Side-chain changes in a minibinder for a DUF3467 protein

The target is a DUF3467 domain-containing protein from a Marinimicrobia bacterium.

Target sequence: MEEKGQMKQLKIEIPKEVAEGKYSNFTVISHSPAEFVIDFARIMPGQNQAVVQTRVILTPIHAKTLLLTLMDNINKFEQKFGEIRIPEKEMNIPFSPDNELPN

Starting minibinder, the first baseline: SREVRPLTARYNLETRRVRIDGIERFSPDEALAIVLAVKAVGASQVERGRMIEIAHFAVAGVLYVLPITMRPARRDADGRRFFPMDVEIERL

All structures and binding outcomes here are computed predictions, with no experimental measurement behind them.

Binding after p.Ala31Leu, in the binder's first helix, is predicted to be weaker. Ala31 has no stable contact with the target, and with leucine the complex cannot be modelled reliably. The larger side chain may crowd its surroundings, but the contacts give no explanation. The baseline stays.

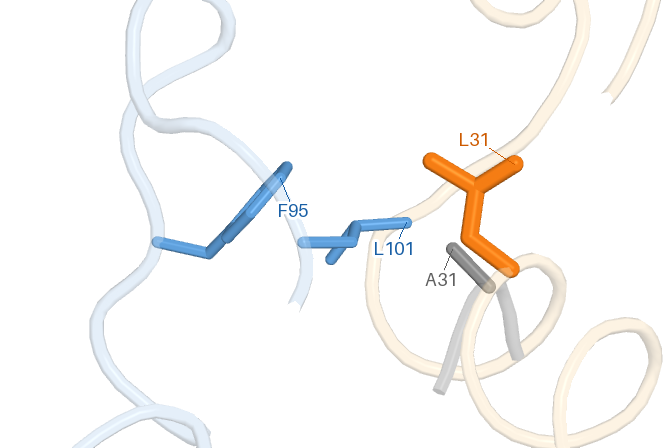
The p.Ala31Leu variant on the earlier pose near target Phe95 and Leu101, with the old side chain gray, the new one orange and target residues blue. These views use one predicted model apiece and draw its polar contacts as dashes; the text goes by what most predictions agree on, which may be fewer bonds.

The design with p.Asp29Ala and p.Ser44Ala, both in the first helix, is classed as affinity-reducing in the prediction. Asp29 has no lasting partner, while Ser44 hydrogen-bonds to target Arg55. Alanine lacks the hydroxyl for such a bond, which is a plausible cost, but the variant's placement is uncertain and the two changes cannot be separated. Neither is kept.

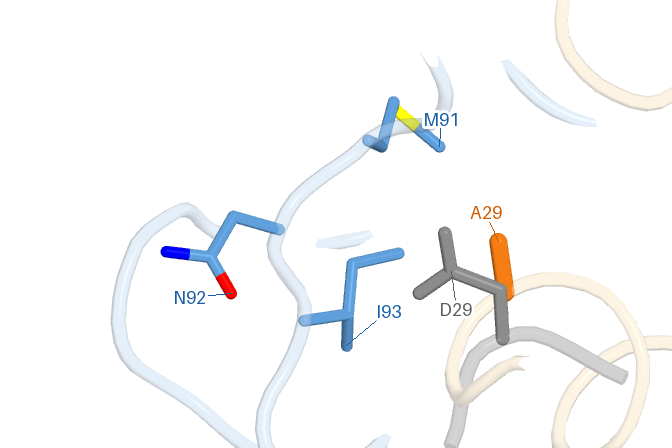
The p.Asp29Ala site with target Met91, Asn92 and Ile93.

Consider p.Arg48Tyr, at the end of that helix, which tends to worsen predicted binding. Arg48 forms a salt bridge with target Glu35 and lies against target Ile57. Tyrosine could offer a surface for packing but has no positive charge, so the loss of the ion pair is a likely cause. No dependable arrangement emerges for the variant, and arginine stays.

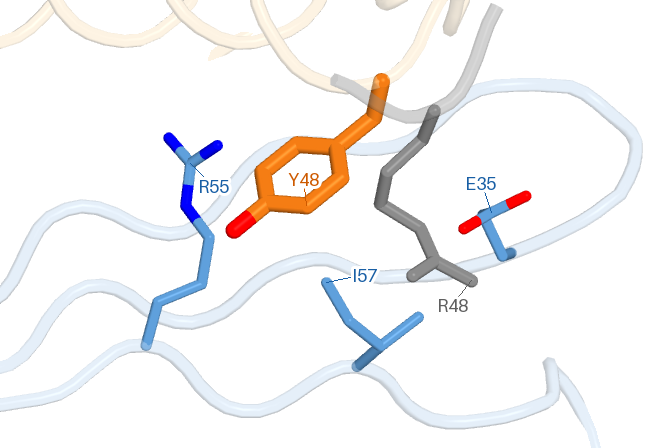
The p.Arg48Tyr site with target Glu35, Arg55 and Ile57.

Consider p.Glu53Phe with p.His56Ser, both in the binder's third strand. Relative to the baseline, predicted affinity is raised. Glu53 only grazes target His31, whereas phenylalanine rests on target Ser32. Position 56 keeps its backbone hydrogen bond to target Ile29. The binder shifts, and Arg48 loses its contacts with target Glu35 and Ile57, while Arg50 stops packing against Glu35. The added aromatic surface or the smaller residue at 56 could be responsible for the gain. Both changes enter the baseline.

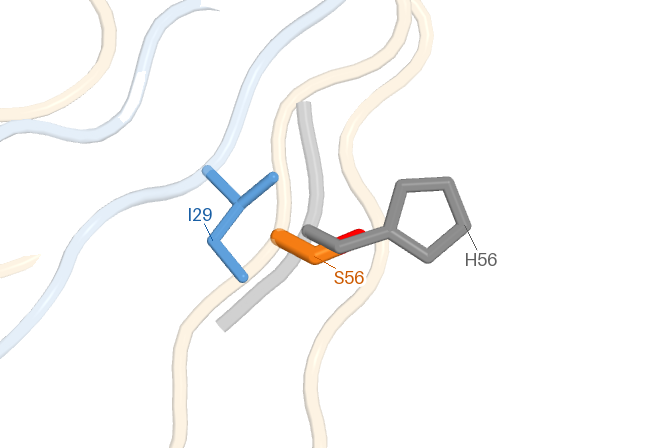
The p.His56Ser site with target Ile29.

When p.Ala60Val and p.Gly61Ala are introduced in the loop after that strand, the predicted complex is much weaker. Ala60 and Gly61 merely brush target Glu88 and Ile86, respectively, and the variant has no trustworthy docked structure. The loop may have little spare room, or may need the backbone angles that glycine allows. Which change does the harm is unresolved, and both are dropped.

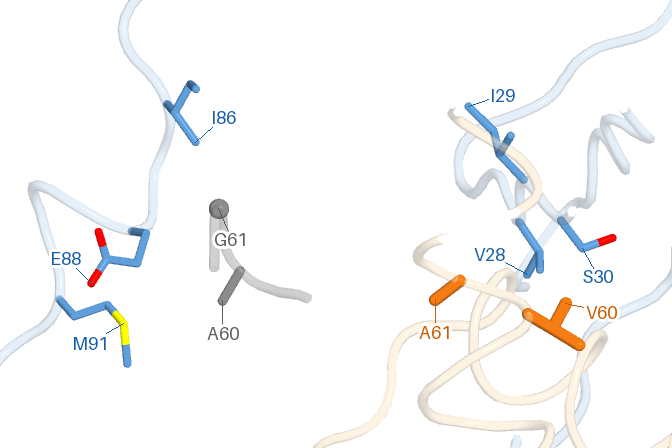
The p.Ala60Val and p.Gly61Ala variant on the earlier pose, with target residues including Ile86, Glu88 and Met91.

The p.Ala40Asp variant, set against the baseline, is predicted to be a weaker binder. Ala40, in the first helix, hydrogen-bonds through its backbone to target Arg55. An aspartate might seem a good match for that arginine, but target Asp39 is also near, and repulsion between carboxylates may dominate. The variant's position on the target is too uncertain to check this. It is set aside.

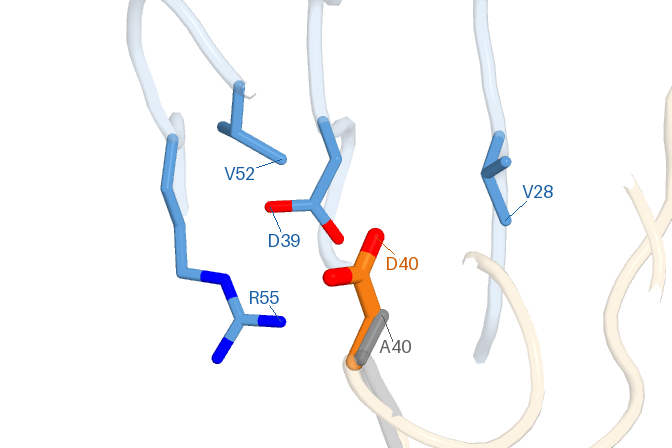
The p.Ala40Asp variant on the earlier pose, with target Val28, Asp39, Val52 and Arg55.

Binding after p.Ala40Ser is predicted to be stronger. Serine preserves the backbone bond to target Arg55 and adds a hydrogen bond to target Asp39, while binder Val59 settles against target Phe26. Taken with the aspartate result, this suggests that the site suits a small, neutral hydrogen-bond donor, which can pair with a carboxylate without repelling it. Ser40 joins the baseline.

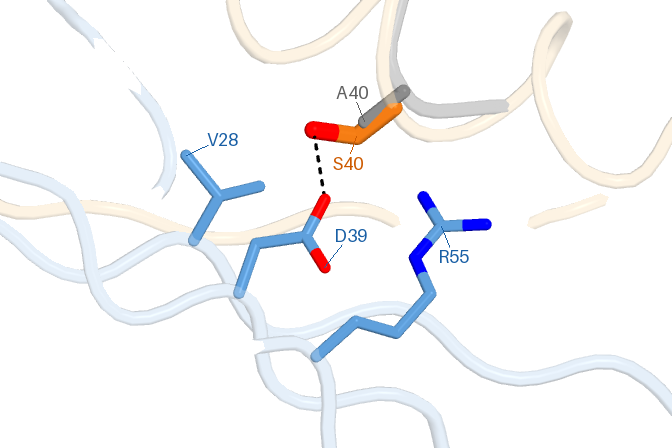
The p.Ala40Ser site with target Val28, Asp39 and Arg55.

The change p.Ile52Pro, in the loop before the third strand, is classed as affinity-enhancing in the prediction. Isoleucine lightly touches target His31 and Ser32, and proline is just as lightly engaged with these and Ser30. The clearer differences lie elsewhere: binder Arg50 gains packing and a salt bridge with target Glu35, although Val59 loses its packing on target Phe26. Proline restricts the backbone and may hold the loop in a shape that presents Arg50 well. It is carried forward.

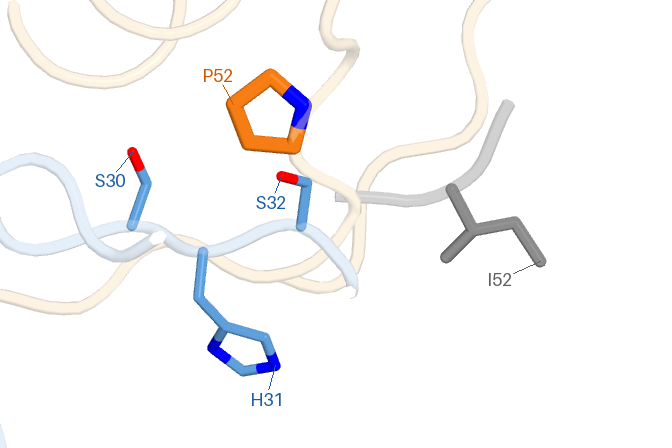
The p.Ile52Pro site, with the old binder laid onto the new pose beside target Ser30, His31 and Ser32.

Consider p.Val59Leu, in the third strand, which tends to improve predicted binding. Both side chains make only glancing contact with target Phe26, so local contacts do not explain the gain. In the first helix, Ala31 now meets target Pro102, and Asp29 meets target Ile93 while also approaching the like-charged target Glu90. Leucine may subtly alter how the binder sits. This design becomes the baseline.

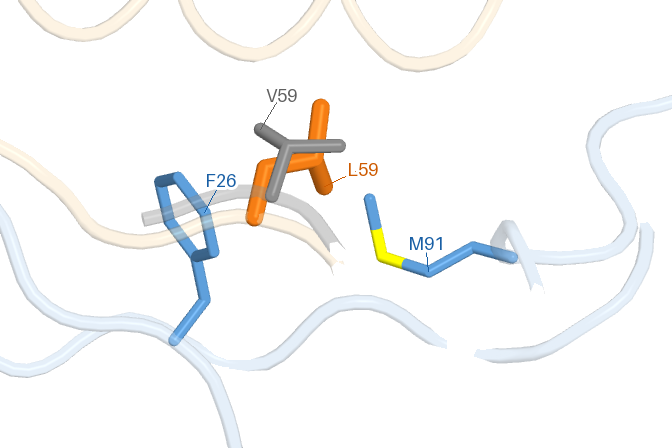
The p.Val59Leu site, with the old binder laid onto the new pose beside target Phe26 and Met91.

Consider p.Phe53Leu. Relative to the baseline, predicted affinity is neither appreciably raised nor lowered. Phe53 now has a backbone hydrogen bond to target His31 and covers His31, Ser32 and Pro33. Leucine keeps the bond and the Pro33 contact, suggesting that an aromatic ring is not essential. Binder Asp29 loses its hydrogen bond to the backbone of target Met91, but also moves away from target Glu90. Phenylalanine is retained.

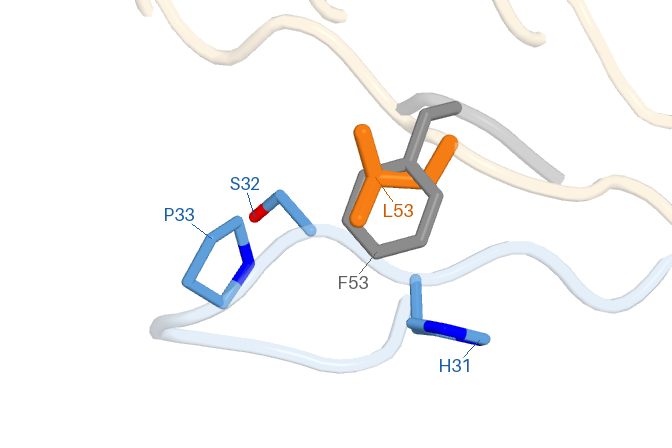
The p.Phe53Leu site with target His31, Ser32 and Pro33.

When p.Pro67Tyr and p.Phe82Tyr are introduced in the fourth and sixth strands, the predicted complex is essentially no different. Neither position holds a contact with the target before or after, which probably explains the indifference. Binder Asp29 again moves away from target Glu90 and gives up its contacts with Met91. The baseline is unchanged.

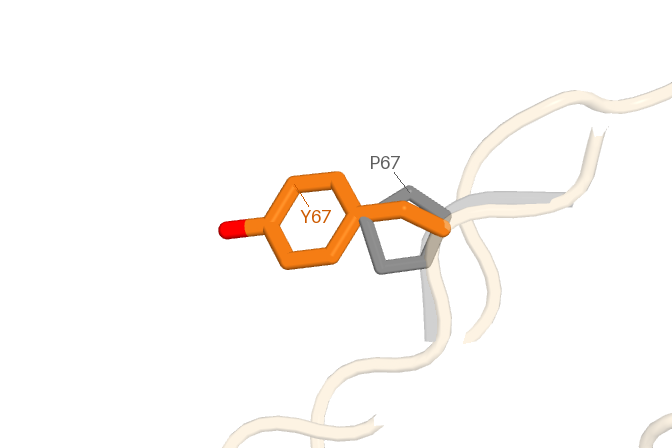
The p.Pro67Tyr site, with no target residue close enough to be drawn.

The p.Ser56Asp variant, set against the baseline, is predicted to be a far weaker binder. The backbone hydrogen bond to target Ile29 survives, so the contacts do not account for the drop. Aspartate is generally a poor strand former, and its charge may be costly to shield from water where binder and target strands meet. Serine stays.

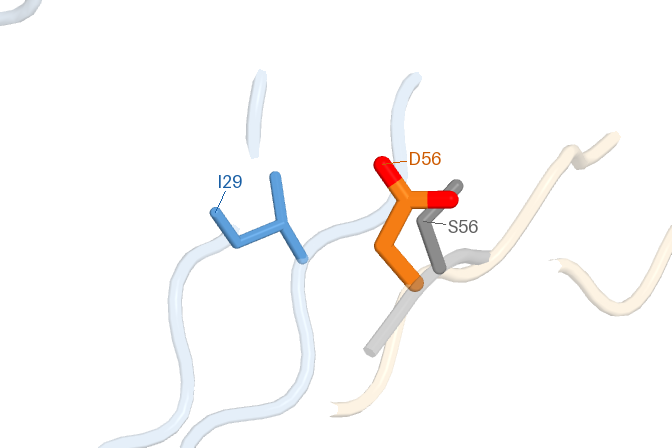
The p.Ser56Asp site with target Ile29.

Binding after p.Phe57Thr, at the next strand position, is predicted to be much weaker. Phe57 lies against target Phe26 and Val28. Threonine keeps Val28 and hydrogen-bonds to the backbone of target Thr27, but loses Phe26. Elsewhere, binder Asn12 and Arg17 gain polar contacts with target Glu100 and Asp98, respectively, while Val18 loses its backbone bond to target Asn103 and Asp29 its packing on target Met91 and Ile93. The new polar contacts apparently cannot repay these losses, notably the ring's cover of a hydrophobic patch. The change is discarded.

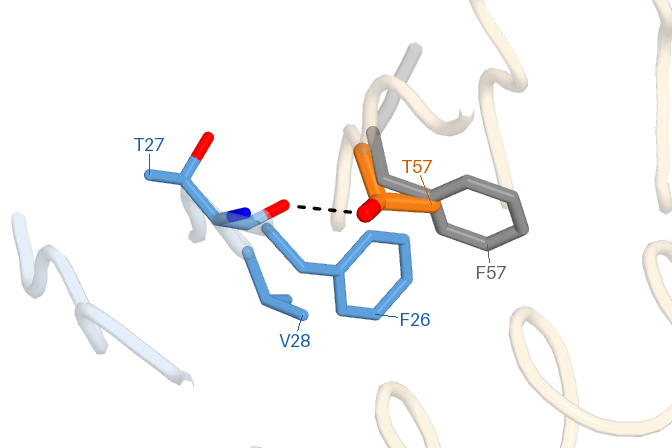
The p.Phe57Thr site with target Phe26, Thr27 and Val28.

The change p.Asp29Trp is classed as roughly affinity-neutral in the prediction. From the first helix, Asp29 lies against target Glu90, Met91 and Ile93 and hydrogen-bonds to the Met91 backbone. Tryptophan removes the like-charge pairing with Glu90, still touches Glu90 and Ile93, and reaches target Ile43, but forfeits the Met91 contacts. These gains and losses may cancel. The baseline keeps aspartate.

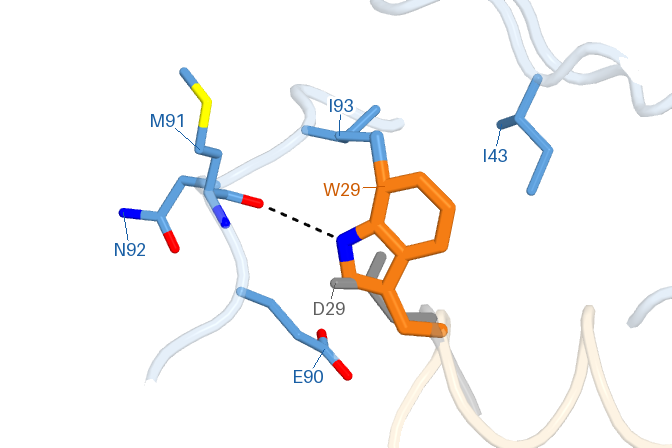
The p.Asp29Trp site with target Ile43, Glu90, Met91, Asn92 and Ile93.

Consider p.Phe57Lys, which tends to worsen predicted binding greatly. The ring that covers target Phe26 and Val28 gives way to a flexible, charged chain, and no reliable complex is obtained. Lysine is long and threonine short, yet both fare badly, so this site seems to need a broad nonpolar surface. Phe57 remains.

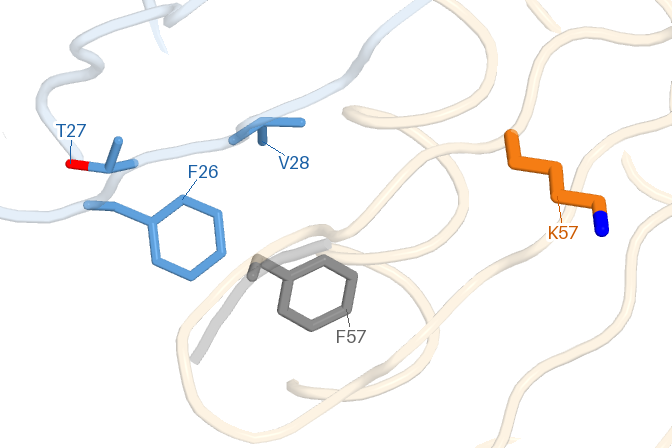
The p.Phe57Lys variant on the earlier pose, with target Phe26, Thr27 and Val28.

Consider p.Pro52Leu. Relative to the baseline, predicted affinity is lowered. Proline by now sits against target Ser30 and His31, and leucine keeps both and adds target Val37. However, binder Val18 loses its backbone bond to target Asn103, and Ala31 and Val35 lose target Pro102. Since proline outperforms both isoleucine and leucine, loop shape probably matters more here than extra hydrophobic contact. Proline is kept.

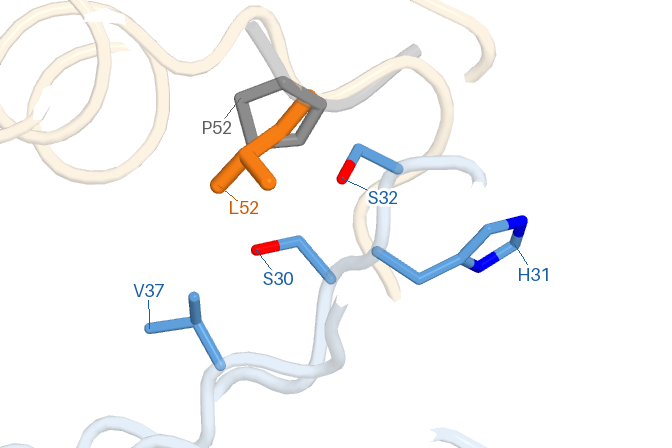
The p.Pro52Leu site with target Ser30, His31, Ser32 and Val37.

When p.Ser56Trp and p.Ala60Ile are introduced, the predicted complex is far weaker. In the baseline, Ser56 pairs through its backbone with target Ile29, and Ala60 rests against target Glu88. The variant cannot be placed with confidence. Both new side chains are much larger, so crowding is plausible, but neither can be blamed individually. Neither is adopted.

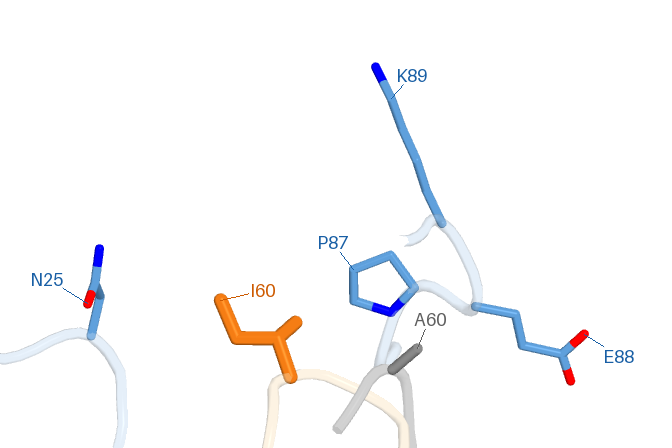
The p.Ala60Ile site, with the variant on the earlier pose near target Asn25, Pro87, Glu88 and Lys89.

The p.Lys39Pro variant, set against the baseline, is predicted to be a much weaker binder. Lys39, in the first helix, hydrogen-bonds to the backbone of target Asn103, while proline has no persistent partner. Binder Val18 also loses Asn103, and Ala31 and Asp29 lose target Pro102 and Ile93, respectively. New contacts with target Phe95 and Pro97 suggest that the target's tail rearranges. Proline lacks the amide hydrogen that a helix uses, so it may distort the helix as well as remove the bond. Lysine stays.

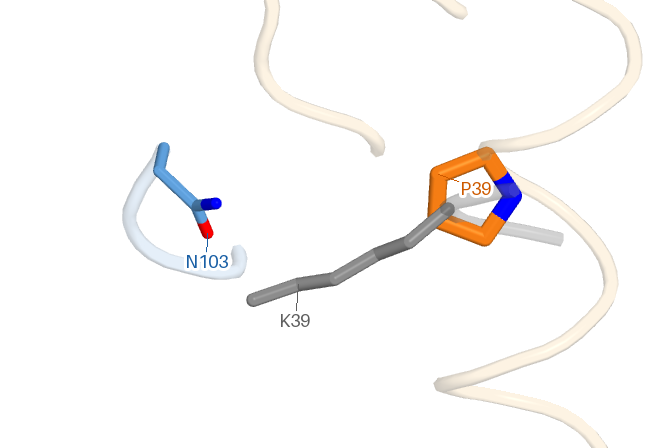
The p.Lys39Pro site with target Asn103.

The best design overall carries p.Ala40Ser, p.Ile52Pro, p.Glu53Phe, p.His56Ser and p.Val59Leu. Its interface is modelled with confidence, and it is predicted to bind far better than the starting design.

Final sequence: SREVRPLTARYNLETRRVRIDGIERFSPDEALAIVLAVKSVGASQVERGRMPFIASFALAGVLYVLPITMRPARRDADGRRFFPMDVEIERL

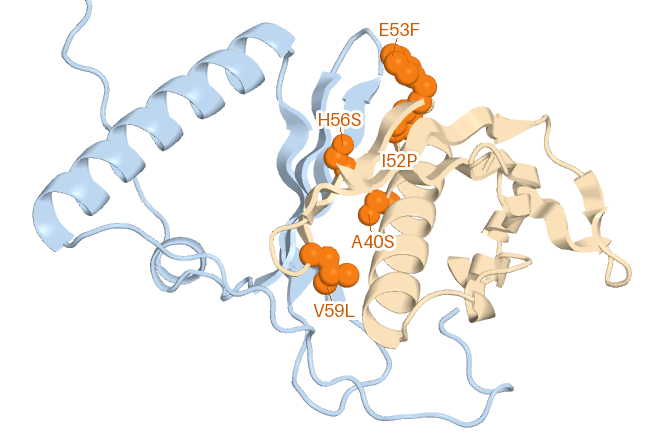
The whole final complex, with the target pale blue, the binder pale orange and the side chains that differ from the start as orange spheres.

The predictions favor a binder whose third strand pairs with target Ile29 and His31 through the backbone at positions 53, 54 and 56, and whose Phe57, helped by Ala33 and Leu36, covers the hydrophobic patch at target Phe26 and Val28. They favor serine at binder position 40 to meet target Asp39, proline at 52 and leucine at 59, and they accept phenylalanine or leucine at 53. The favored design also keeps Ser44 bonded to target Arg55, the positive Arg48 and Arg50 beside target Glu35, and Val18, Ala31, Val35 and Lys39 along the target's tail at Pro102 and Asn103. Binder position 29 accepts either aspartate or tryptophan.

The predictions disfavor aspartate at binder positions 40 and 56, polar or charged replacements for Phe57, tyrosine in place of Arg48, leucine at 31 or 52, and proline within the helix at 39. Added bulk at 56, 60 and 61 also looks risky, though it is tested only in paired changes.